# Side-chain replacements in an antibody Fv against a TfoX N-terminal domain-containing protein

The surface this antibody Fv covers on its target, a TfoX N-terminal domain-containing protein, spans a helix, strands and neighbouring loops, mixing charged side chains with methionines, prolines and aromatic rings. All structures and binding effects here are computed, not measured, and may be mistaken.

Target sequence: MSMPRPDEEMKQFFAAVMPSDPHIHIRPMFGNLAGFINGNMFVGLYGQQIFIRLPEDERSRLVEQEGASLFSPMPGKPMKEYVTLPEQWRETPDTITTWIEQSLQWVSAMPEKIPAKKKPSTKKSKDV

Starting design: VH: QVQLVQSGAEVKKPGASVKVSCKASGYTSKFYVMNWMRQAPGQGLEWMGWIFALNSDTTYADKFQGRVTFTLDTSISTAYMELSRLRSDDTAVYYCARIDLGSGPDAEYWGQGTLVTVSS VL: DVVMTQSPLSLPVTLGQPASISCRSSQSLLDPFGNQALHWYLQKPGQSPQLLIYLASNRDSGVPDRFSGSGSGTDFTLKISRVEAEDVGVYYCMQHLDDRATFGQGTKLEIK

Backbone model:
């Protein structure tokens, strides 16, 4: 079960549809790409799939009405809170950007997720 | 294919800084990660961190946070690692390693290594 | 930080015999995409490290099929079915789960 990998064109497309917010951090994930805000993943590229993180009502609407699907990189194990955007939206990239912005807005309200880091250890003594 | 050539060996005194360069030749893309590792004489490999070429985002290993800086000059396809406040236990061979994202079944390239010696 | 523990640290082997190297992580290396974020490297004497196995079980291009990787979660194994003289060097496992990487201590393989 090899992980799908995006070609150069798909990576460039993903970068182009991302909002221009300077607080977004696009990071690599094993040949794929993911976007983070305040340490929380909200968007990504997995092979030819663009996926976003959304509240349940919005996910259900997209799946039922717009041709989105659950994001399930492991078959039968969908990732909670994520949906894969319809492939045909590549013909209307502004639609993709709009929904990435909805995800960004929702995930931005979540608590900041700081990667496990030690504080600088040079200031650990309380001796006088 | 991609070839990484690092700058030459350096001898430094404690308290100084060193800046190691890593120049890529061949194909250029912004969809790669440049990793930096070091290896003290007779010791194992130690990961120092990485920089993502697309946006220059960095992640540094905790041990080096506050002492190391990674930069890129994409106009000359060169990555840099600068380590400050050098100590004798920073004596090591420093490696760059490039991972090209999604360009095929494995596009990982290593530089030849740069010996940095820190002695009083 | 994820701690990577290799065993054994020294591995003398007779030419043509199998070899096995163990690597254990302090936490599961399963990523959100279902991959095991564990890689194996060989550093031959006087050379830079080279990738052998990525994502636990995939051979890098040009790696002989006598090398195989297996494992999941916290326990991983590199096997060499028949050791050849060119296999001498230090073998490292490395995890790359959460933006951060950690190497194991290394296993020095020598022909006895």
């Amino acid at each position: 079960m090899s992980m799908p990998r995006p070609d150069e064109e798909m990576k460039q497309f993903f970068a182009a549809v991302m909002p221009s917010d300077p607080h977004i951090h696009i990071r690599p994930m094993f040949g794929n790409l993911a976007g983070f805000i305040n340490g929380n993943m909200f968007v990504g590229l997995y092979g030819q799939q663009i996926f976003i993180r959304l509240p349940e009502d919005e996910r259900s609407r997209l799946v039922e009405q717009e041709g989105a699907s659950l994001f399930s990189p492991m078959p039968g194990k969908p990732m909670k809170e994520y949906v894969t955007l319809p492939e045909q939206w590549r013909e209307t990239p502004d639609t993709i950007t709009t929904w990435i912005e909805q995800s960004l807005q929702w995930v931005s309200a979540m608590p900041e997720k700081i990667p496990a880091k030690k504080k600088p250890s040079t200031k650990k003594s309380k001796d006088v | 294919q991609v070839q990484l050539v690092q700058s030459g060996a350096e001898v430094k005194k404690p308290g100084a800084s060193v800046k190691v360069s890593c120049k890529a030749s061949g194909y250029t893309s912004k969809f790669y990660v440049m990793n930096w590792m070091r290896q003290a004489p007779g010791q194992g490999l130690e990961w120092m961190g990485w920089i993502f070429a697309l946006n220059s985002d960095t992640t540094y290993a905790d041990k080096f946070q506050g002492r190391v800086t990674f930069t890129l000059d994409t106009s000359i396809s060169t990555a840099y690692m600068e380590l400050s406040r050098l100590r004798s236990d920073d004596t090591a061979v420093y490696y760059c390693a490039r991972i090209d994202l999604g360009s095929g079944p494995d596009a990982e390239y290593w530089g030849q290594g740069t010996l940095v010696t820190v002695s009083s | 930080d994820v701690v990577m523990t290799q065993s054994p640290l020294s591995l003398p082997v007779t030419l043509g015999q199998p070899a096995s190297i163990s690597c254990r992580s302090s936490q599961s290396l399963l990523d959100p995409f279902g991959n095991q974020a564990l890689h194996w490297y060989l550093q031959k004497p006087g050379q830079s490290p080279q990738l052998l196995i990525y994502l636990a079980s995939n051979r890098d291009s040009g790696v002989p099929d006598r090398f195989s990787g297996s494992g999941s979660g916290t326990d991983f194994t590199l096997k060499i079915s028949r050791v050849e003289a060119e296999d001498v060097g230090v073998y490292y496992c490395m995890q790359h789960l959460d933006d951060r990487a950690t190497f194991g201590q290394g296993t020095k393989l020598e022909i006895k």

Binder residues carry VH or VL and are numbered sequentially along each chain; unprefixed residues belong to the target. Each mutant is built on, and compared with, the incumbent, the best design so far.

## 1. VH position 54

What does VH L54I do in CDR-H2?

It is predicted to diminish binding sharply. The leucine rests against target I26, whereas the mutant has no reliable placement. Isoleucine is equally hydrophobic but branches nearer the backbone, so shape probably matters here.

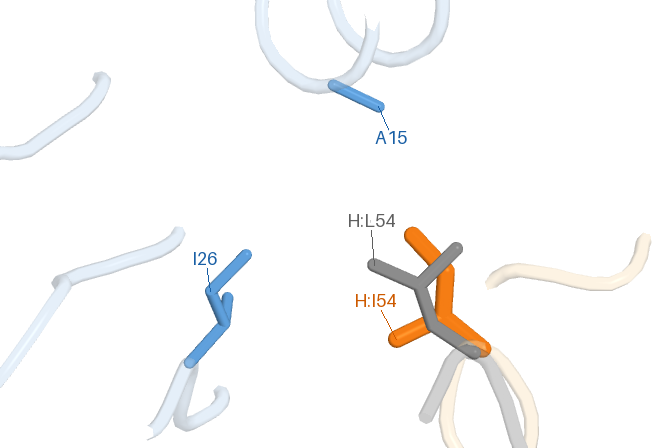
VH L54I beside target A15 and I26, with the old side chain gray, the new one orange and target residues blue. Only one of the repeated predictions is pictured each time, with dashes for its possible hydrogen bonds; a bond that most other predictions lack is treated as absent in the text.

## 2. VH position 52, VL positions 34 and 96

How do VH F52D, VL G34I and VL H96L fare together?

The combination is predicted to be highly damaging. VH F52 lies against target I26, R27, P28 and L33, while VL G34 only grazes M74 and VL H96 brushes F30. The mutant cannot be placed confidently. Exchanging a packed ring for a charge is a plausible cause, though no replacement is isolated.

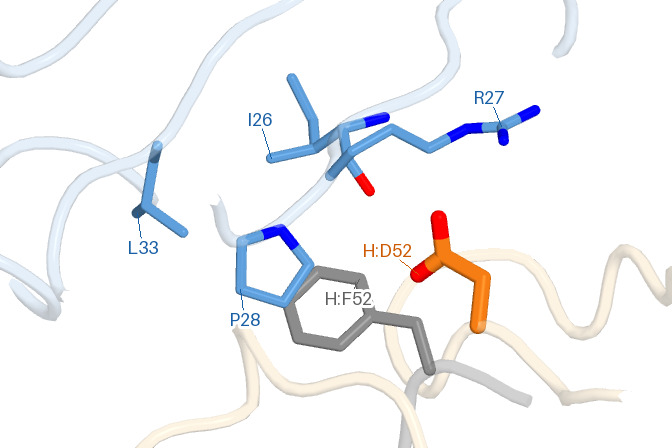
VH F52D with target I26, R27, P28 and L33.

## 3. VH position 57

What follows from VH D57N in CDR-H2?

This replacement is predicted to be strongly deleterious. The aspartate touches and hydrogen-bonds to target H25; with asparagine, no dependable complex emerges. The two are similar in size, suggesting that the carboxylate itself matters.

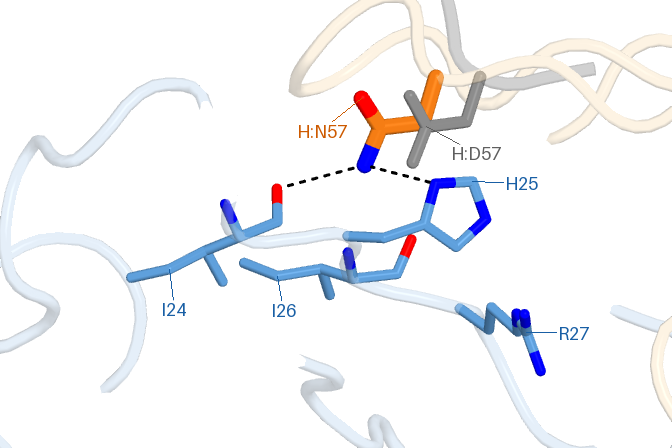
VH D57N near target H25, I26 and R27.

## 4. VH positions 31, 57 and 102

What happens with VH F31W, VH D57H and VH G102W?

Together they are predicted to diminish binding greatly. VH F31 contacts target E8, K11, Q12 and L33, VH D57 bonds to H25, and VH G102 skims R5, P6 and K11. The mutant's placement is uncertain. Each replacement adds bulk, so crowding may contribute, as may losing the carboxylate.

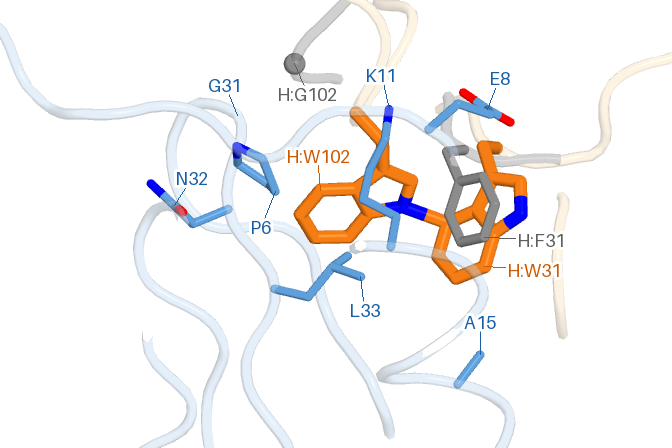
VH F31W and VH G102W laid onto the incumbent's pose, near target P6, E8, K11 and L33.

## 5. VL position 33

How does CDR-L1 respond to VL F33V?

Valine is predicted to be tolerated, ranking about level, and the incumbent stays. Phenylalanine touches target M3, Y46, F71 and P73; valine keeps Y46 and P73 and adds F30, which may compensate. The hydrogen bond from VH D57 to H25 also disappears, so that bond alone seems not to explain the aspartate's value.

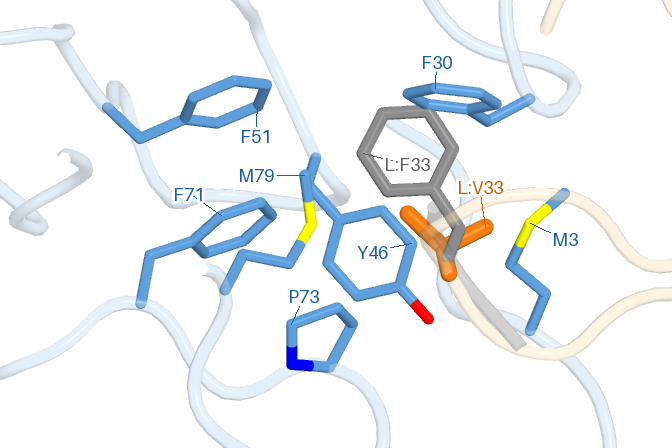
VL F33V among target M3, F30, Y46, F71 and P73.

## 6. VH positions 31 and 54, VL position 34

What comes of combining VH F31G, VH L54K and VL G34D?

This mutant is predicted to be severely damaging, and its position on the target is unresolved. Glycine removes the ring lying against the target helix, lysine puts charge where leucine meets I26, and aspartate adds charge near M74. Any of these could be responsible.

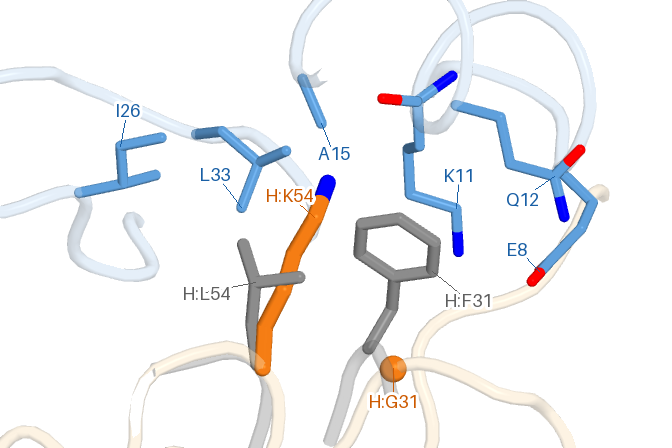
VH F31G and VH L54K laid onto the incumbent's pose, with target E8, K11, Q12, I26 and L33.

## 7. VL position 35

What is the effect of VL N35P in CDR-L1?

Proline is predicted to boost binding, and this mutant becomes the incumbent. Asparagine contacts target M3, whereas proline reaches both M3 and F30, and VL F33 gains M41. A nonpolar ring probably suits these greasy neighbours better than an amide does.

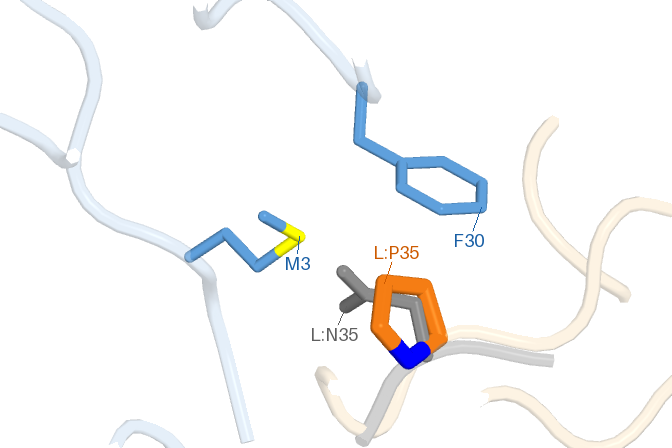
VL N35P beside target M3 and F30.

## 8. VL position 31

Does VL D31S, in the same loop, change anything?

It is predicted to be beneficial and is carried forward. Both side chains touch target F30, but the binder shifts: VH F31 gains A15 and VL P35 gains M1. Meanwhile VH L101 loses P28 and its backbone hydrogen bond to K11, and VH S103 leaves D7. These trades do not clearly explain the gain, though removing charge beside an aromatic ring may help.

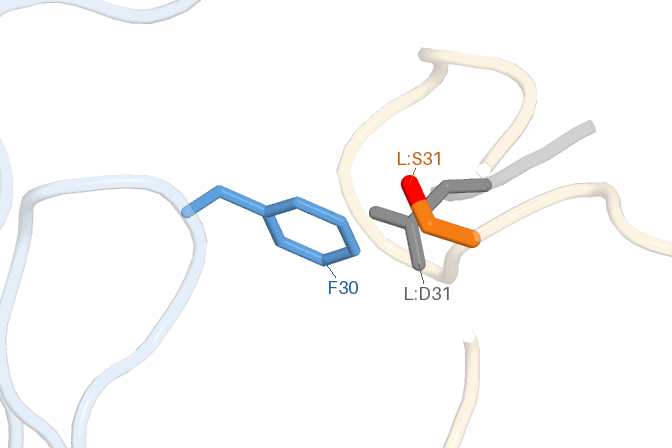
VL D31S next to target F30.

## 9. VL position 33

How does VL F33L compare with the incumbent?

Leucine is predicted to diminish binding. The phenylalanine now nestles among target M3, M29, F30, Y46, F71, P73 and M79, and leucine gives up F30 and M79. The broader ring seems to fill this hydrophobic pocket better in the current pose.

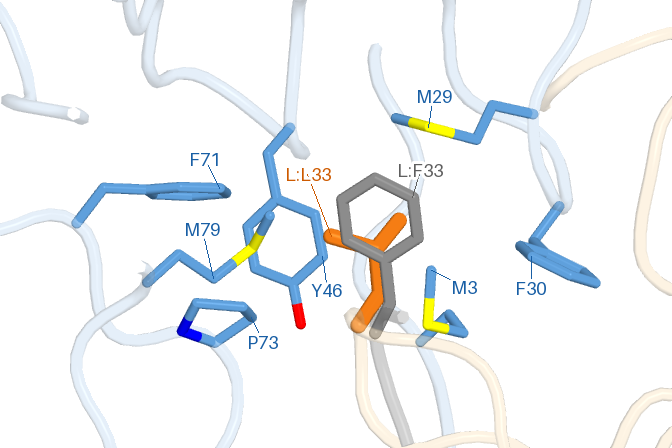
VL F33L among target M3, M29, F30, Y46, F71, P73 and M79.

## 10. VL position 96

What does VH's partner chain make of VL H96D in CDR-L3?

The replacement is predicted to be deleterious. Histidine lightly brushes target F30, while aspartate makes no lasting contact. The binder moves, restoring the VH L101 contacts with K11 and P28 but parting VH F31 from A15 and VL P35 from M1. Negative charge near F30 may again be unwelcome.

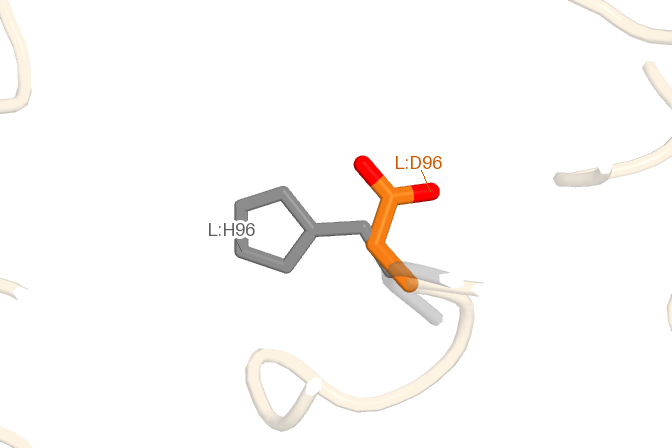
VL H96D, with no target residue near enough to be drawn.

## 11. VH position 31

Where does VH F31L, in CDR-H1, leave the design?

Leucine here is predicted to be very damaging. Phenylalanine covers target K11, Q12 and A15 on the helix and L33 on a strand, while the mutant finds no convincing placement. Hydrophobicity alone appears insufficient without the ring's reach and flat face.

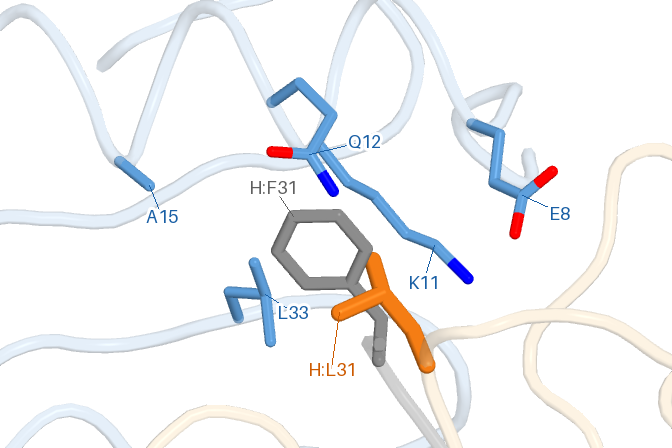
VH F31L with target E8, K11, Q12, A15 and L33.

## 12. VL position 33

What about VL F33T?

Threonine is predicted to diminish binding steeply. Of the pocket around the phenylalanine, it touches only target P73; the binder shifts, and VL P35 loses M1. Similarly sized valine is tolerated in the starting design, so the polar hydroxyl, the changed surroundings or both may account for the difference.

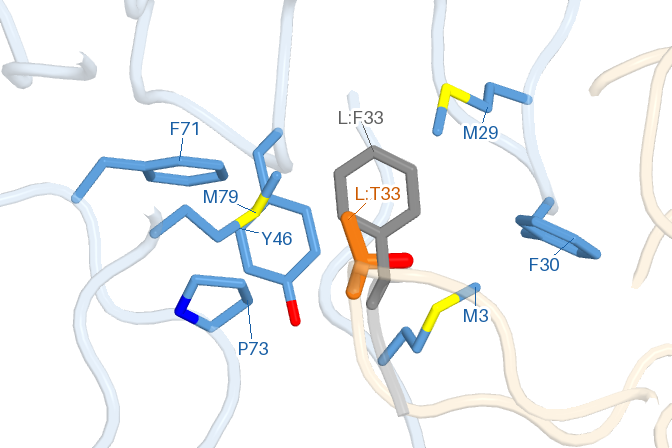
VL F33T among target M3, F30, Y46, F71, P73 and M79.

## 13. VH position 105, VL positions 31 and 35

How do VH P105I, VL S31H and VL P35I fare together?

The set is predicted to be advantageous, and all three pass into the incumbent. VL I35 keeps proline's contacts with target M1 and M3 and adds S2 and F30. VL H31 touches F30 as serine does, although VL F33 loses it. VH P105 grazes R5, while its replacement holds no stable contact. Wider packing by VL I35 may help, but the credit cannot be divided.

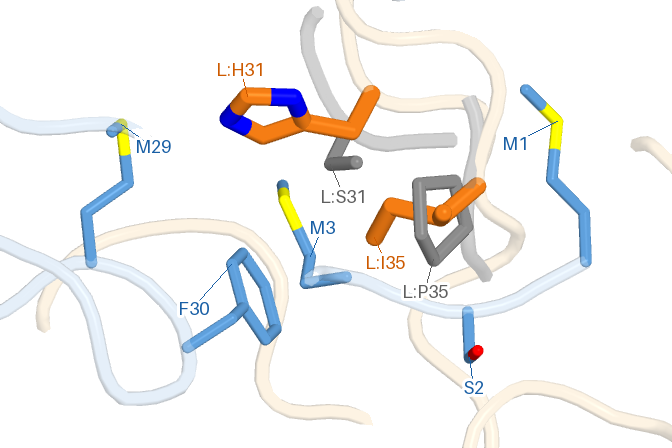
VL P35I and VL S31H with target M1, S2, M3, M29 and F30.

## 14. VL position 35

What follows from VL I35L?

This exchange is predicted to be damaging. Leucine retains target M1, M3 and F30, but both it and VL L55 lose S2. A new hydrogen bond from VH S103 to R5 apparently does not compensate. Isoleucine's branching probably fits the target's N-terminus better.

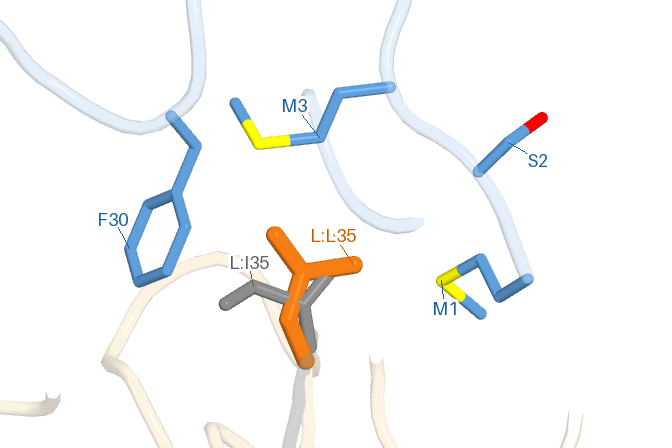
VL I35L beside target M1, S2, M3 and F30.

## 15. VH position 103, VL positions 35 and 100

What happens with VH S103P, VL I35N and VL R100P?

The trio is predicted to be strongly deleterious. Asparagine keeps only target M3. VH S103 skims R5 and VL R100 skims K117 and K118, whereas neither proline makes persistent contact. As the binder shifts, VL L55 leaves S2 and VL N58 loses its hydrogen bond to the M1 backbone. Lost packing and proline-constrained loops could both contribute.

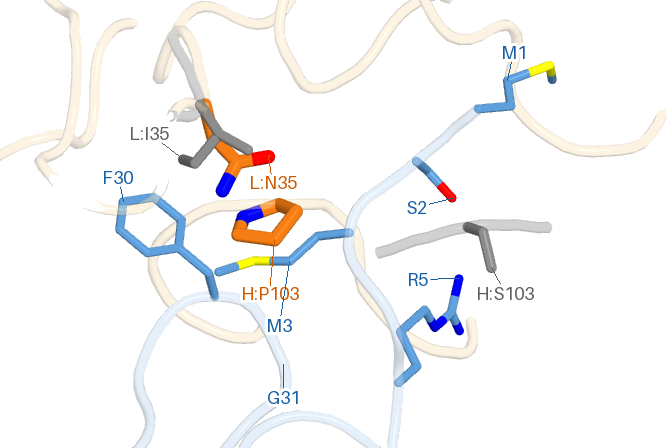
VL I35N and VH S103P near target M1, S2, M3, R5 and F30.

## The overall best design

Mutant 13 is the best of the series and is predicted to bind far better than the start. Its net replacements are VH P105I, VL D31H and VL N35I.

Final design: VH: QVQLVQSGAEVKKPGASVKVSCKASGYTSKFYVMNWMRQAPGQGLEWMGWIFALNSDTTYADKFQGRVTFTLDTSISTAYMELSRLRSDDTAVYYCARIDLGSGIDAEYWGQGTLVTVSS VL: DVVMTQSPLSLPVTLGQPASISCRSSQSLLHPFGIQALHWYLQKPGQSPQLLIYLASNRDSGVPDRFSGSGSGTDFTLKISRVEAEDVGVYYCMQHLDDRATFGQGTKLEIK

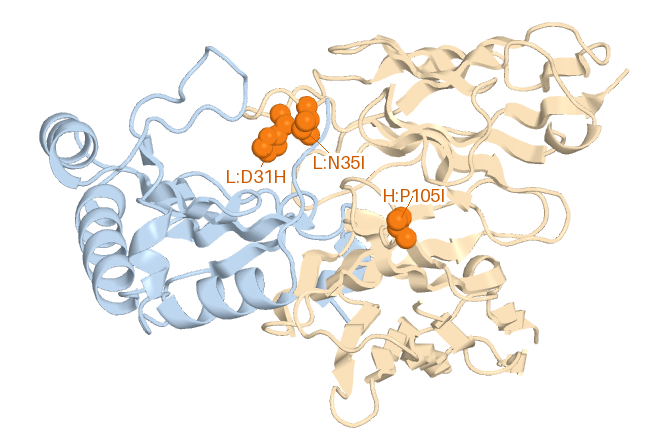
The whole final complex, with the target pale blue, the binder pale orange and side chains that differ from the start as orange spheres.

## What does this target want from a binder?

In VH, the predictions favor phenylalanine at 31 against the target helix, leucine at 54 against I26 and aspartate at 57 beside H25. Even conservative replacements at these positions fare very poorly. VH F52 also packs broadly, though it is changed only alongside other residues. Modelled polar links, not probed by any replacement, include hydrogen bonds from VH Y27 and VH S29 to E8 and salt bridges from VH D106 to R5 and VL D99 to R27.

In VL, they favor nonpolar packing around target F30 and the N-terminus: isoleucine at 35, with serine or histidine in place of aspartate at 31. The pocket lined by Y46, F71 and P73 suits phenylalanine at VL 33, with valine tolerated in the starting design. The predictions argue against acidic side chains near F30, small polar residues at VL 33 and VL 35, and treating leucine and isoleucine as interchangeable.